# Reshaping a minibinder against a Salinarimonas N-acetyltransferase

The starting design was an 81-residue helical minibinder, modelled with two of its helices lying against an N-acetyltransferase from Salinarimonas. Every structure and binding outcome described here came from computation, and none from experiment.

Target sequence: MPDAATLAPVTLRPATPADARTIAVLWDMANAGHVASLFARGARGRRSWLDDAADEIGRPAGEMSWKNAVVAEHDGDVVGALVALRLTRRMGRVAMLRLPPDQRSHYELLAQVHGAYFLRDLAVMPEHRGRGIGSALIDAGVGRARAAGCETLAITTHETNESFRAHLERRGFTERDTRPVRLHARYAPQSRWILLARPVAGA

Starting binder sequence: MKKKDLKKIVKELKKKYKSYKKSSKSPDSEDLKKFKKLLDELFENSPEEFSDNGGNPSEDFSEALARFYYFLKKFERRRRR

Predicted complex (target, then binder):
């Protein structure tokens, strides 16, 4: 039987609250299981971490709100997502110093691109990788950045994601700065967050 | 639920997933219910029990979880017509 992905197109659409559980799974995978750990530590009786993460996405506000998401759909199933938003928050120096070290390093990078459209999370279901879905989601992000009046598109990634970095560079992103990943056992010691950016104009 | 029990659930889900992929047969209604119950158990419990350093589970586990979830959603949707 032919692969359904070979026979049906992938289409992009804005997320709706109904997509929240699937986006939560994609979000966790894009973060190597960290989302599950984050929400499980706030455990509440019999609620799953997936329910709690989905509730966050289902809100009409917040960085992970479904309102900030574009989904890729194949044959009625959501197979990928981009969460992206304009960076409008400035964090004071005292508040930044109170962050856990890994979060602080990351915020120091984002502070360099205040006002940019930030591609916060990008993920594609494993069975659908290698089909240009990630590229299509990034292109949707460019469109949203333009509509938001942003001049810069920004993303962060770990240095160990070499193929993803190369992909971003082919799409016009250039490295702006790096910071060490601190006290983060998921990544090798001495690994770094890398900030990449590109102009929105010229797409 | 104990860490040992969660590892058993992951192993069982991997076995079932591999079996369905190999056979090319769609799972029946009872198979989907059993698969869902096992997967729900993983979502109801902390993945810290699988991590090396207090909440950073391996990339392989989170990717497997996404595969199980996608498999379940795909066949649940198709059975509803």
């Amino acid at each position: 039987m032919p692969d359904a992905a070979t026979l049906a197109p992938v289409t992009l659409r804005p997320a709706t609250p109904a997509d929240a559980r699937t986006i939560a799974v994609l979000w966790d995978m894009a973060n190597a299981g960290h989302v599950a750990s984050l929400f499980a530590r706030g455990a509440r009786g019999r609620r799953s971490w997936l329910d709690d993460a989905a509730d966050e996405i289902g809100r009409p506000a917040g960085e992970m709100s479904w309102k900030n998401a574009v989904v890729a759909e194949h044959d009625g199933d959501v197979v990928g997502a981009l969460v992206a938003l304009r960076l409008t928050r400035r964090m004071g120096r005292v508040a930044m110093l109170r962050l856990p070290p890994d979060q602080r390093s990351h915020y120091e990078l984002l502070a360099q691109v205040h006002g940019a459209y930030f591609l916060r999370d990008l993920a594609v279901m494993p069975e659908h990788r290698g089909r240009g879905i990630g590229s299509a989601l990034i292109d949707a992000g460019v469109g949203r950045a333009r509509a938001a009046g942003c001049e810069t598109l920004a993303i962060t990634t770990h240095e160990t994601n070499e193929s993803f970095r190369a992909h971003l560079e082919r799409r016009g992103f250039t490295e702006r700065d790096t910071r060490p990943v601190r006290l983060h056992a998921r990544y090798a010691p001495q690994s770094r967050w890398i900030l990449l950016a590109r102009p929105v104009a010229g797409a | 639920m104990k860490k040992k029990d969660l590892k058993k659930i992951v192993k069982e889900l991997k076995k079932k997933y591999k079996s369905y992929k190999k056979s090319s047969k769609s799972p029946d209604s009872e198979d989907l219910k059993k698969f869902k119950k096992l997967l729900d158990e993983l979502f109801e419990n902390s993945p810290e029990e699988f991590s090396d350093n207090g909440g950073n589970p391996s990339e392989d586990f989170s990717e497997a979880l996404a595969r199980f979830y996608y498999f379940l959603k795909k066949f649940e949707r198709r059975r509803r017509r």

On the binder's second helix, F43 rested against the target's V25, W49 and L50, with a backbone hydrogen bond to W49. Nearby, binder P47 lay on target A36 and S37, and binder E48 formed a salt bridge with target R41. In the following loop, P57 touched target G33.

The third helix placed A66 on target M29, Y69 on target R21, T22 and V25, and Y70 among target D77, V79, M125 and H128. Its E63 and R77 paired with target R129 and D77, respectively, while Y17 and K21 reached from the first helix to target E127. This design served as the first lead, and all substitutions refer to binder positions.

## 1. E48K/S58G/Y69L

The binder was changed by E48K/S58G/Y69L, and what followed was a large impairment of predicted binding. The variant could not be placed reliably on the target. Lysine put a positive charge where E48 had paired with target R41, leucine could not make Y69's hydrogen bond to target T22, and glycine probably loosened the loop. Any of these could have contributed.

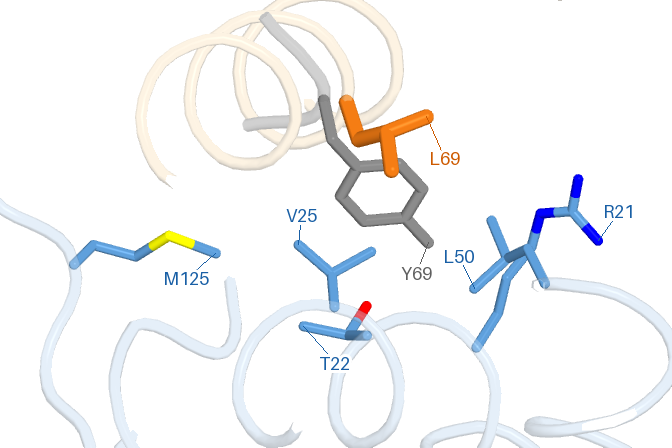
Y69L is shown near target R21, T22 and V25, with the old side chain in gray, the new one in orange and target residues in blue. Dashes in these pictures mark polar contacts in a single prediction; the text counts only contacts that most of the models share.

## 2. P57Y/R77Y

The predicted outcome of P57Y/R77Y was a loss of binding. Tyrosine 57 found no stable replacement for proline's contact with target G33. Tyrosine 77 still lay against target G76 but gave up arginine's salt bridge to target D77 and its hydrogen bond to the D75 backbone. A neutral ring seemed a poor match for that acidic patch.

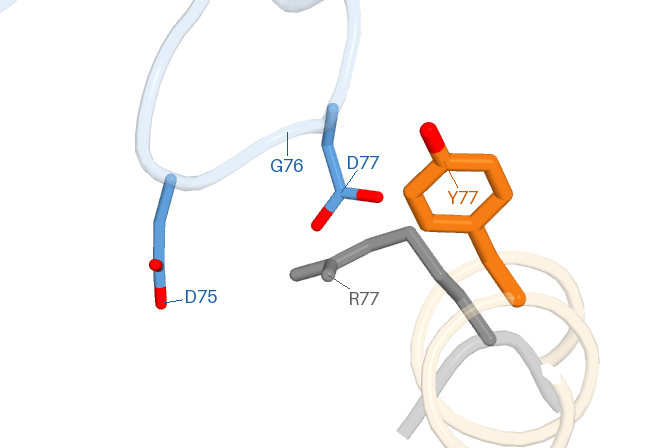
R77Y is shown beside target D75, G76 and D77.

## 3. E48F/N56V/S62Q/A66V

Consider E48F/N56V/S62Q/A66V, which worsened modelled binding sharply. No dependable complex emerged. Phenylalanine removed the charge facing target R41, and valine replaced an asparagine that had grazed target H34. Positions 62 and 66 both grew next to target M29, so crowding was plausible, though it could not be separated from the other changes.

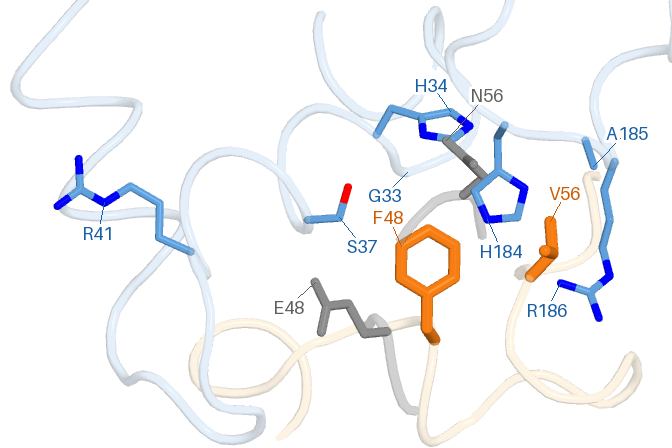
E48F and N56V are shown with target residues including H34, R41 and H184.

## 4. L42H/S46N/E63D/L65K

With L42H/S46N/E63D/L65K came a severe impairment of predicted binding. Locally, things looked reasonable: D63 kept the salt bridge to target R129, and K65 made a new one to target D28. But H42 and N46 had no lasting target contact, and the binder shifted. Despite some new packing, it lost the salt bridges to target E127 and R41 and the backbone bond to target W49. The added charge pair apparently could not compensate.

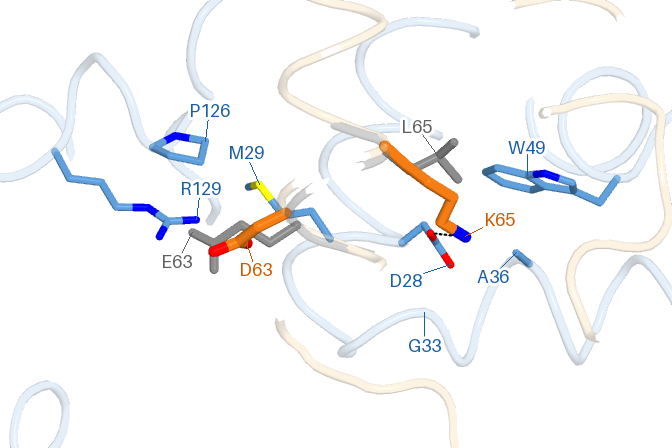
E63D and L65K are shown with target residues including D28, P126 and R129.

## 5. S62I/Y70W/R77E

The computed result of S62I/Y70W/R77E was a heavy loss of binding, with no trustworthy placement. Glutamate brought a negative charge toward target D77, where arginine had supplied a positive one. Tryptophan enlarged a ring already surrounded by target residues, and isoleucine added bulk near target M29. Repulsion and crowding were both reasonable suspects.

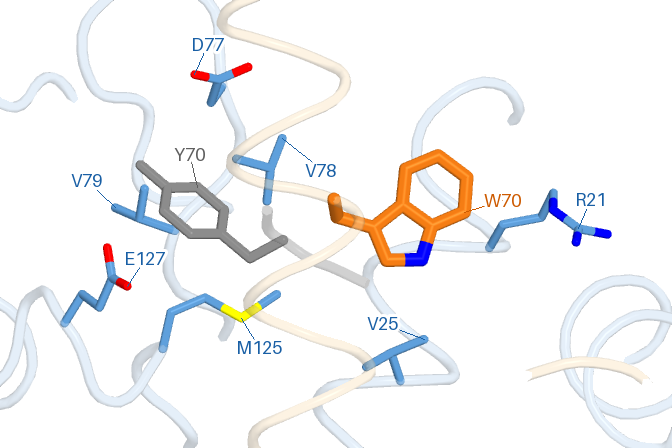
Y70W is shown near target D77, V79 and M125, with the variant laid onto the earlier design's pose.

## 6. P57V/E63Q/L65F

Next came P57V/E63Q/L65F, which greatly weakened predicted binding. F65 gained packing against target V25 and W49. However, V57 lost hold of target G33, and neutral Q63 lay on target M29 instead of engaging P126 and R129. Binder R67 replaced K21 as the partner of target E127, and S58 bonded to the target A32 backbone, but F43's backbone bond disappeared. The losses seemed to outweigh the gains.

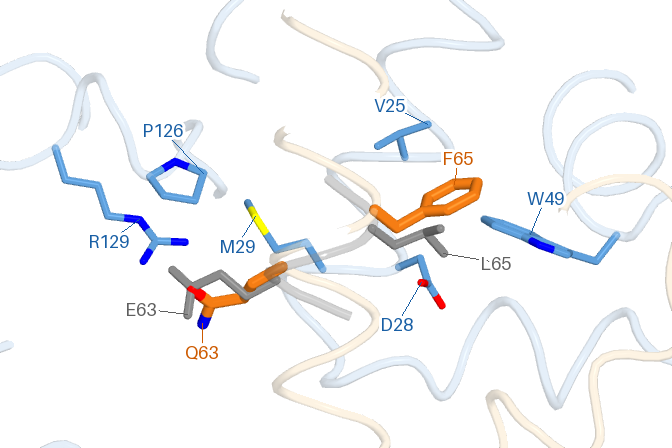
E63Q and L65F are shown among target V25, M29, W49 and R129.

## 7. F43N/L65A/Y70R

The substitutions F43N/L65A/Y70R brought a major impairment in the prediction, leaving the binder's position unresolved. Asparagine could hardly reproduce F43's nonpolar contact with target V25, W49 and L50, and alanine trimmed another side chain near W49. Arginine meanwhile introduced charge beside target V79 and M125. Both helices had probably lost useful hydrophobic surface.

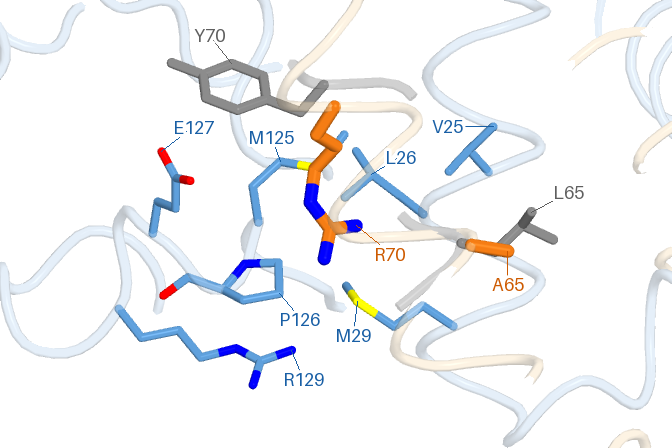
Y70R and L65A are shown with target residues including V25, M29 and M125, with the variant laid onto the earlier design's pose.

## 8. L42E/A66R

The outcome of L42E/A66R was a steep loss of expected binding. Again, no convincing complex formed. A66 had sat directly against target M29, a spot that likely had little room for a long, charged arginine. L42 had only brushed target W49, but glutamate there might have disturbed the binder's own packing.

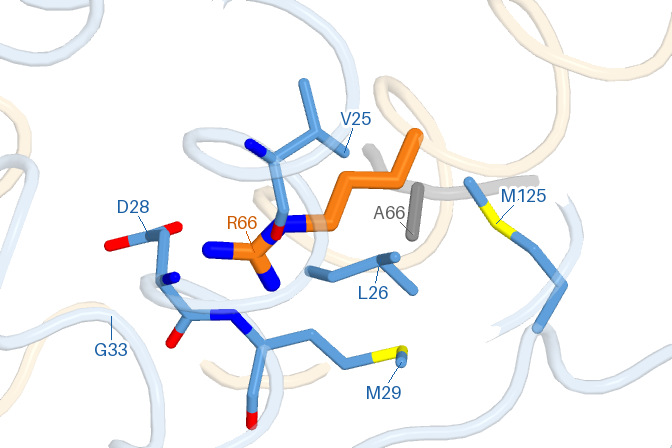
A66R is shown near target V25, D28 and M29, with the variant laid onto the earlier design's pose.

## 9. P57Q/S62N

Consider P57Q/S62N, which reduced predicted binding. N62 did more than serine had, touching target A32 and hydrogen bonding to its backbone, and binder R67 came against target E127. Yet Q57, like tyrosine and valine before it, lost the contact with target G33. Proline's compact ring and restricted backbone may have been what held this loop in place.

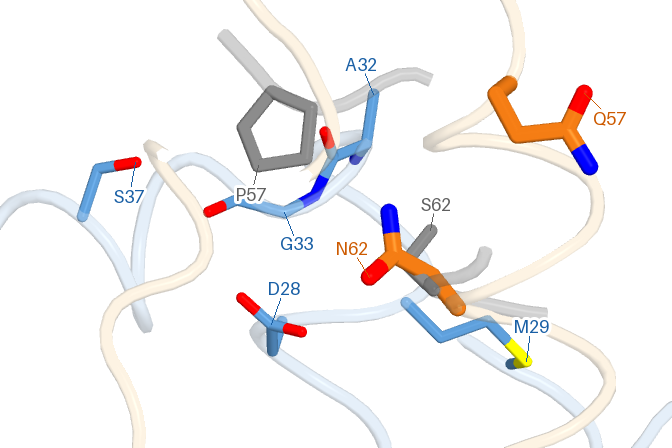
S62N and P57Q are shown near target M29, A32 and G33.

## 10. N53D/S62W/E63I/K73Y

Changing the binder by N53D/S62W/E63I/K73Y badly impaired modelled binding. Its placement became too uncertain to read contacts. Isoleucine removed the charge that paired with target R129, and tryptophan put a large ring where serine had skimmed target D28 through G33. These seemed likelier causes than the changes at 53 and 73, which had been marginal contacts.

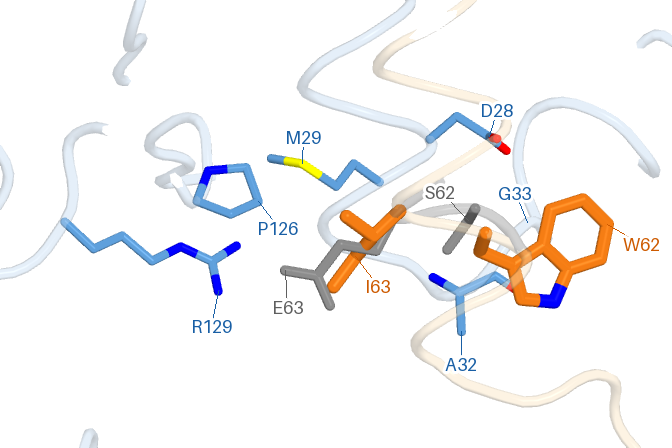
S62W and E63I are shown with target residues including M29, G33 and R129.

## 11. L42F/Y69F

For L42F/Y69F, the predicted outcome was a large loss of binding. F69 kept the packing on target R21, T22 and V25 but lacked the hydroxyl that had bonded to T22. F42, like leucine, only grazed target W49, and binder R67 gained a salt bridge to target E127. Such modest contact changes did not fully explain the drop.

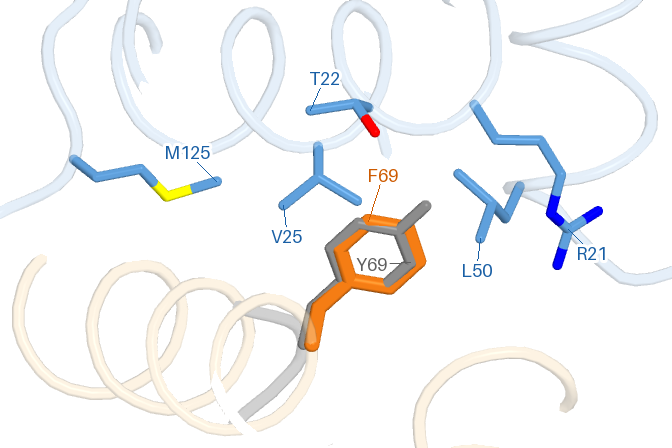
Y69F is shown against target R21, T22 and V25.

## 12. E44Q/P47G/F50Y/Y70L

Then came E44Q/P47G/F50Y/Y70L, which improved predicted binding and became the current lead. Y50 settled against target H34 and S37, where phenylalanine had made no consistent contact, while Q44 and G47 touched the target more lightly than their predecessors. L70 kept only the packing on target M125, giving up tyrosine's wider contacts and its hydrogen bond to target H128.

The binder also shifted. A66 reached target V25 and M125, R67 took over target E127 from the first helix, and F43's backbone bond was lost. A smaller residue at 70 and the removal of a helix-disrupting proline may have allowed a better fit, but no single substitution could be credited.

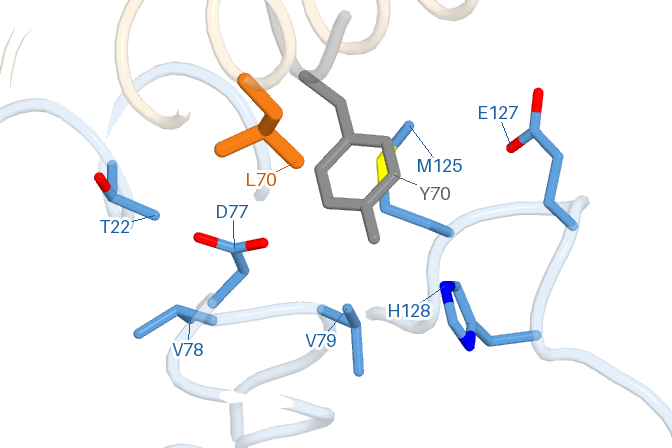
Y70L is shown near target D77, V79, M125 and H128.

## 13. E49V/S51K

The current lead was changed by E49V/S51K, and an enhancement of predicted binding followed, so both were kept. Position 49 had no regular target contact before or after, and K51 only skimmed target S37 and A40. Elsewhere, F43 recovered its backbone bond to target W49, while P57 and A66 left target H34 and V25, respectively. The benefit was presumably indirect, perhaps through the seating of the second helix.

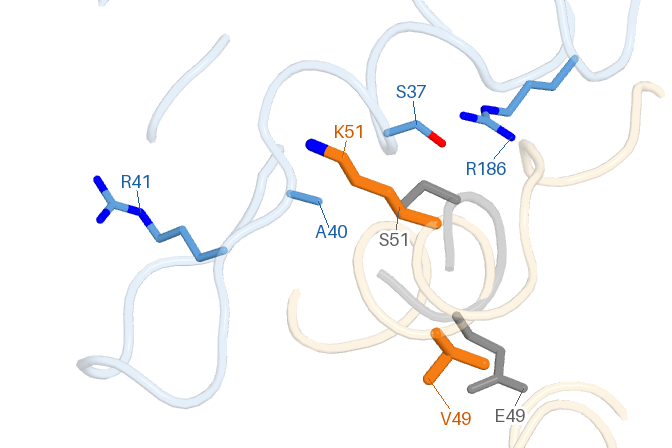
S51K and E49V are shown with target S37, A40, R41 and R186.

## 14. F43S/E48W/P57N/R67E

The outcome of F43S/E48W/P57N/R67E was a pronounced loss of computed binding. S43 kept a backbone hydrogen bond to target W49 but none of phenylalanine's packing. W48 made only glancing contacts where glutamate had rested on target G42, and N57 let go of target G33 and A36. E67 turned the salt bridge with target E127 into a meeting of like charges, adding probable repulsion to the lost packing.

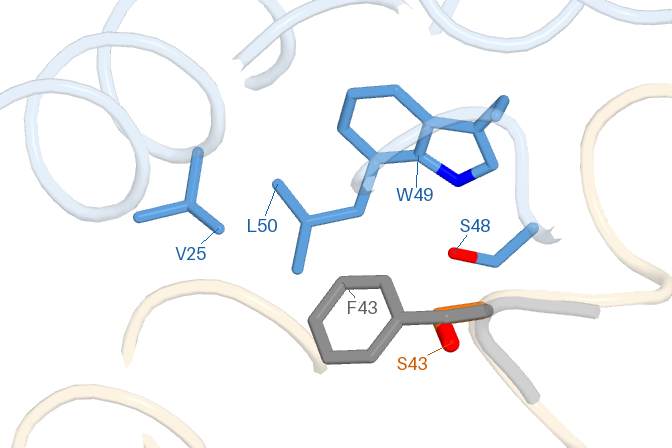
F43S is shown beside target V25, W49 and L50.

## 15. K3Y/Y69F

Consider K3Y/Y69F, which left predicted binding about the same and was not retained. Position 3 stayed off the interface, and F69 preserved tyrosine's packing on target R21, T22, V25 and L50, although binder Q44 lost contact with target S48. In this lead, Y69 had no hydrogen bond to T22 to give up. That difference, or the absence of L42F, might explain the contrast with variant 11.

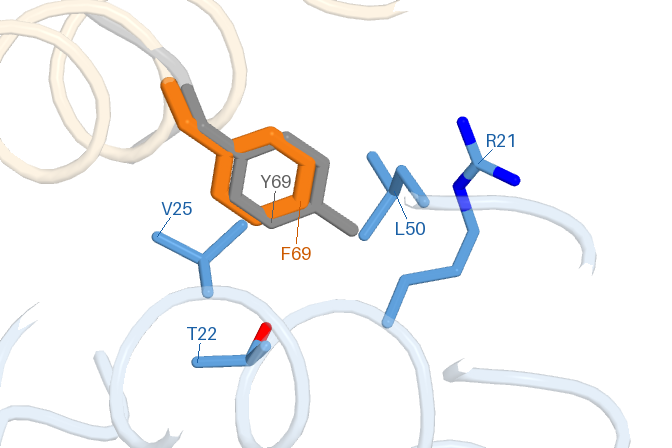
Y69F is shown against target R21, T22, V25 and L50.

## 16. N53A/S62T/Y69H

With N53A/S62T/Y69H came an enhancement of modelled binding, and this variant became the current lead. H69 no longer reached target L50, but it kept R21, T22 and V25 and restored the hydrogen bond to T22. T62 lay on target M29 instead of D28, while binder A66 lost its M29 contact. A53 stayed clear of the target. A ring that could both pack and hydrogen bond plausibly helped, as might threonine's extra methyl group.

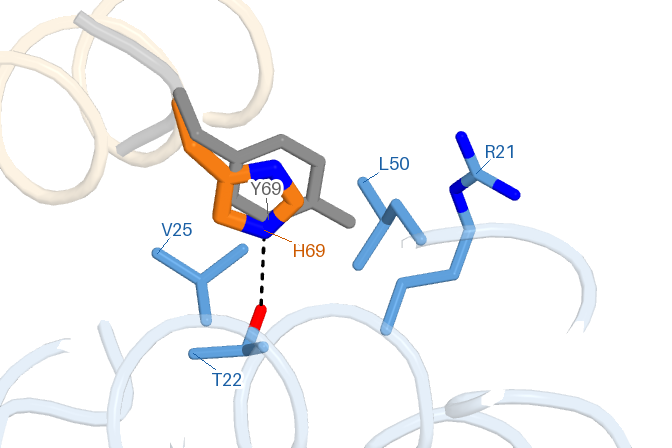
Y69H is shown with target R21, T22, V25 and L50.

## 17. E48A/E59L/L70V

The predicted outcome of E48A/E59L/L70V was no real change in binding, so the lead stood. V70 kept target M125 and added D77, which binder K74 also reached. A48 left target G42, and L59 lost a faint contact with target R129. Binder Q44 traded packing on target S48 for hydrogen bonds to the target backbone at G45 and R47. These exchanges appeared to balance.

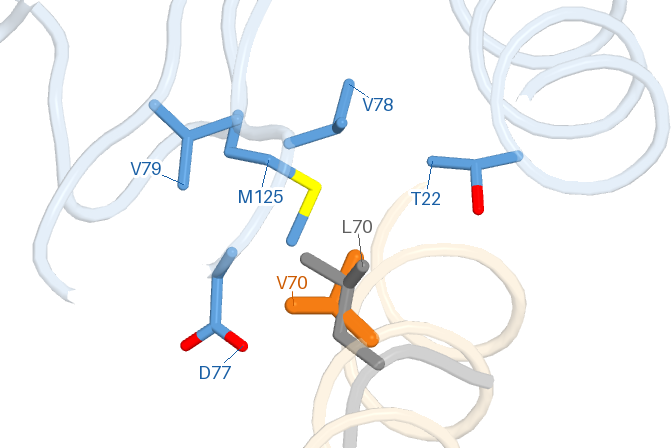
L70V is shown near target D77, V79 and M125.

## The final design and what the target favors

Variant 16 was the best overall, carrying E44Q/P47G/E49V/F50Y/S51K/N53A/S62T/Y69H/Y70L from variants 12, 13 and 16. Its predicted binding was far better than that of the start, and its interface was modelled with confidence.

Final binder sequence: MKKKDLKKIVKELKKKYKSYKKSSKSPDSEDLKKFKKLLDELFQNSGEVYKDAGGNPSEDFTEALARFHLFLKKFERRRRR

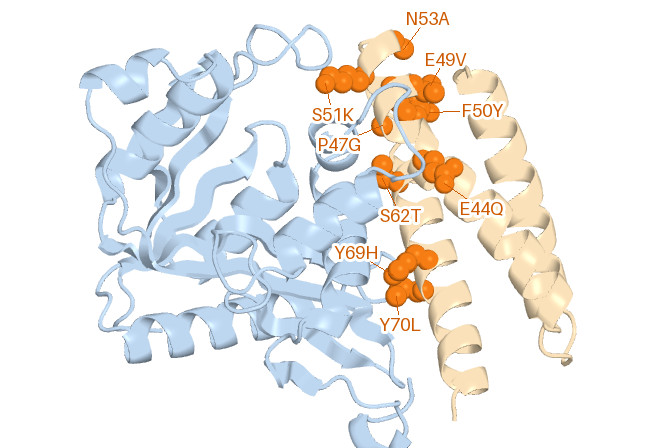
The whole final complex is shown with the target in pale blue, the binder in pale orange and side chains that differ from the start as orange spheres.

Because substitutions always came in groups, the preferences at single positions remained inferences. The predictions favored a large hydrophobic residue, F43, against target V25, W49 and L50, and proline at 57 against target G33. Along the third helix, they favored compact T62 on target M29, small A66 and aliphatic leucine or valine at 70 on target M125, and a ring at 69 over target R21, T22 and V25, with hydrogen-bonding histidine in the best design.

Around this packing, the predictions favored complementary charges: binder E63 with target R129, binder R67 with target E127, and binder R77 with target D77. Binder Q44, S46 and N56 added hydrogen bonds to the target's R46 backbone, W49 and H34, respectively.

The changes to avoid, judging from the variants predicted to bind worse, were polar residues at 43, bulk at 62 and 66, tryptophan or arginine at 70, acids facing target E127 or D77, and replacement of P57. Every variant altering binder L42 or L65 also fared much worse in the models, even though both residues had only brushed the target.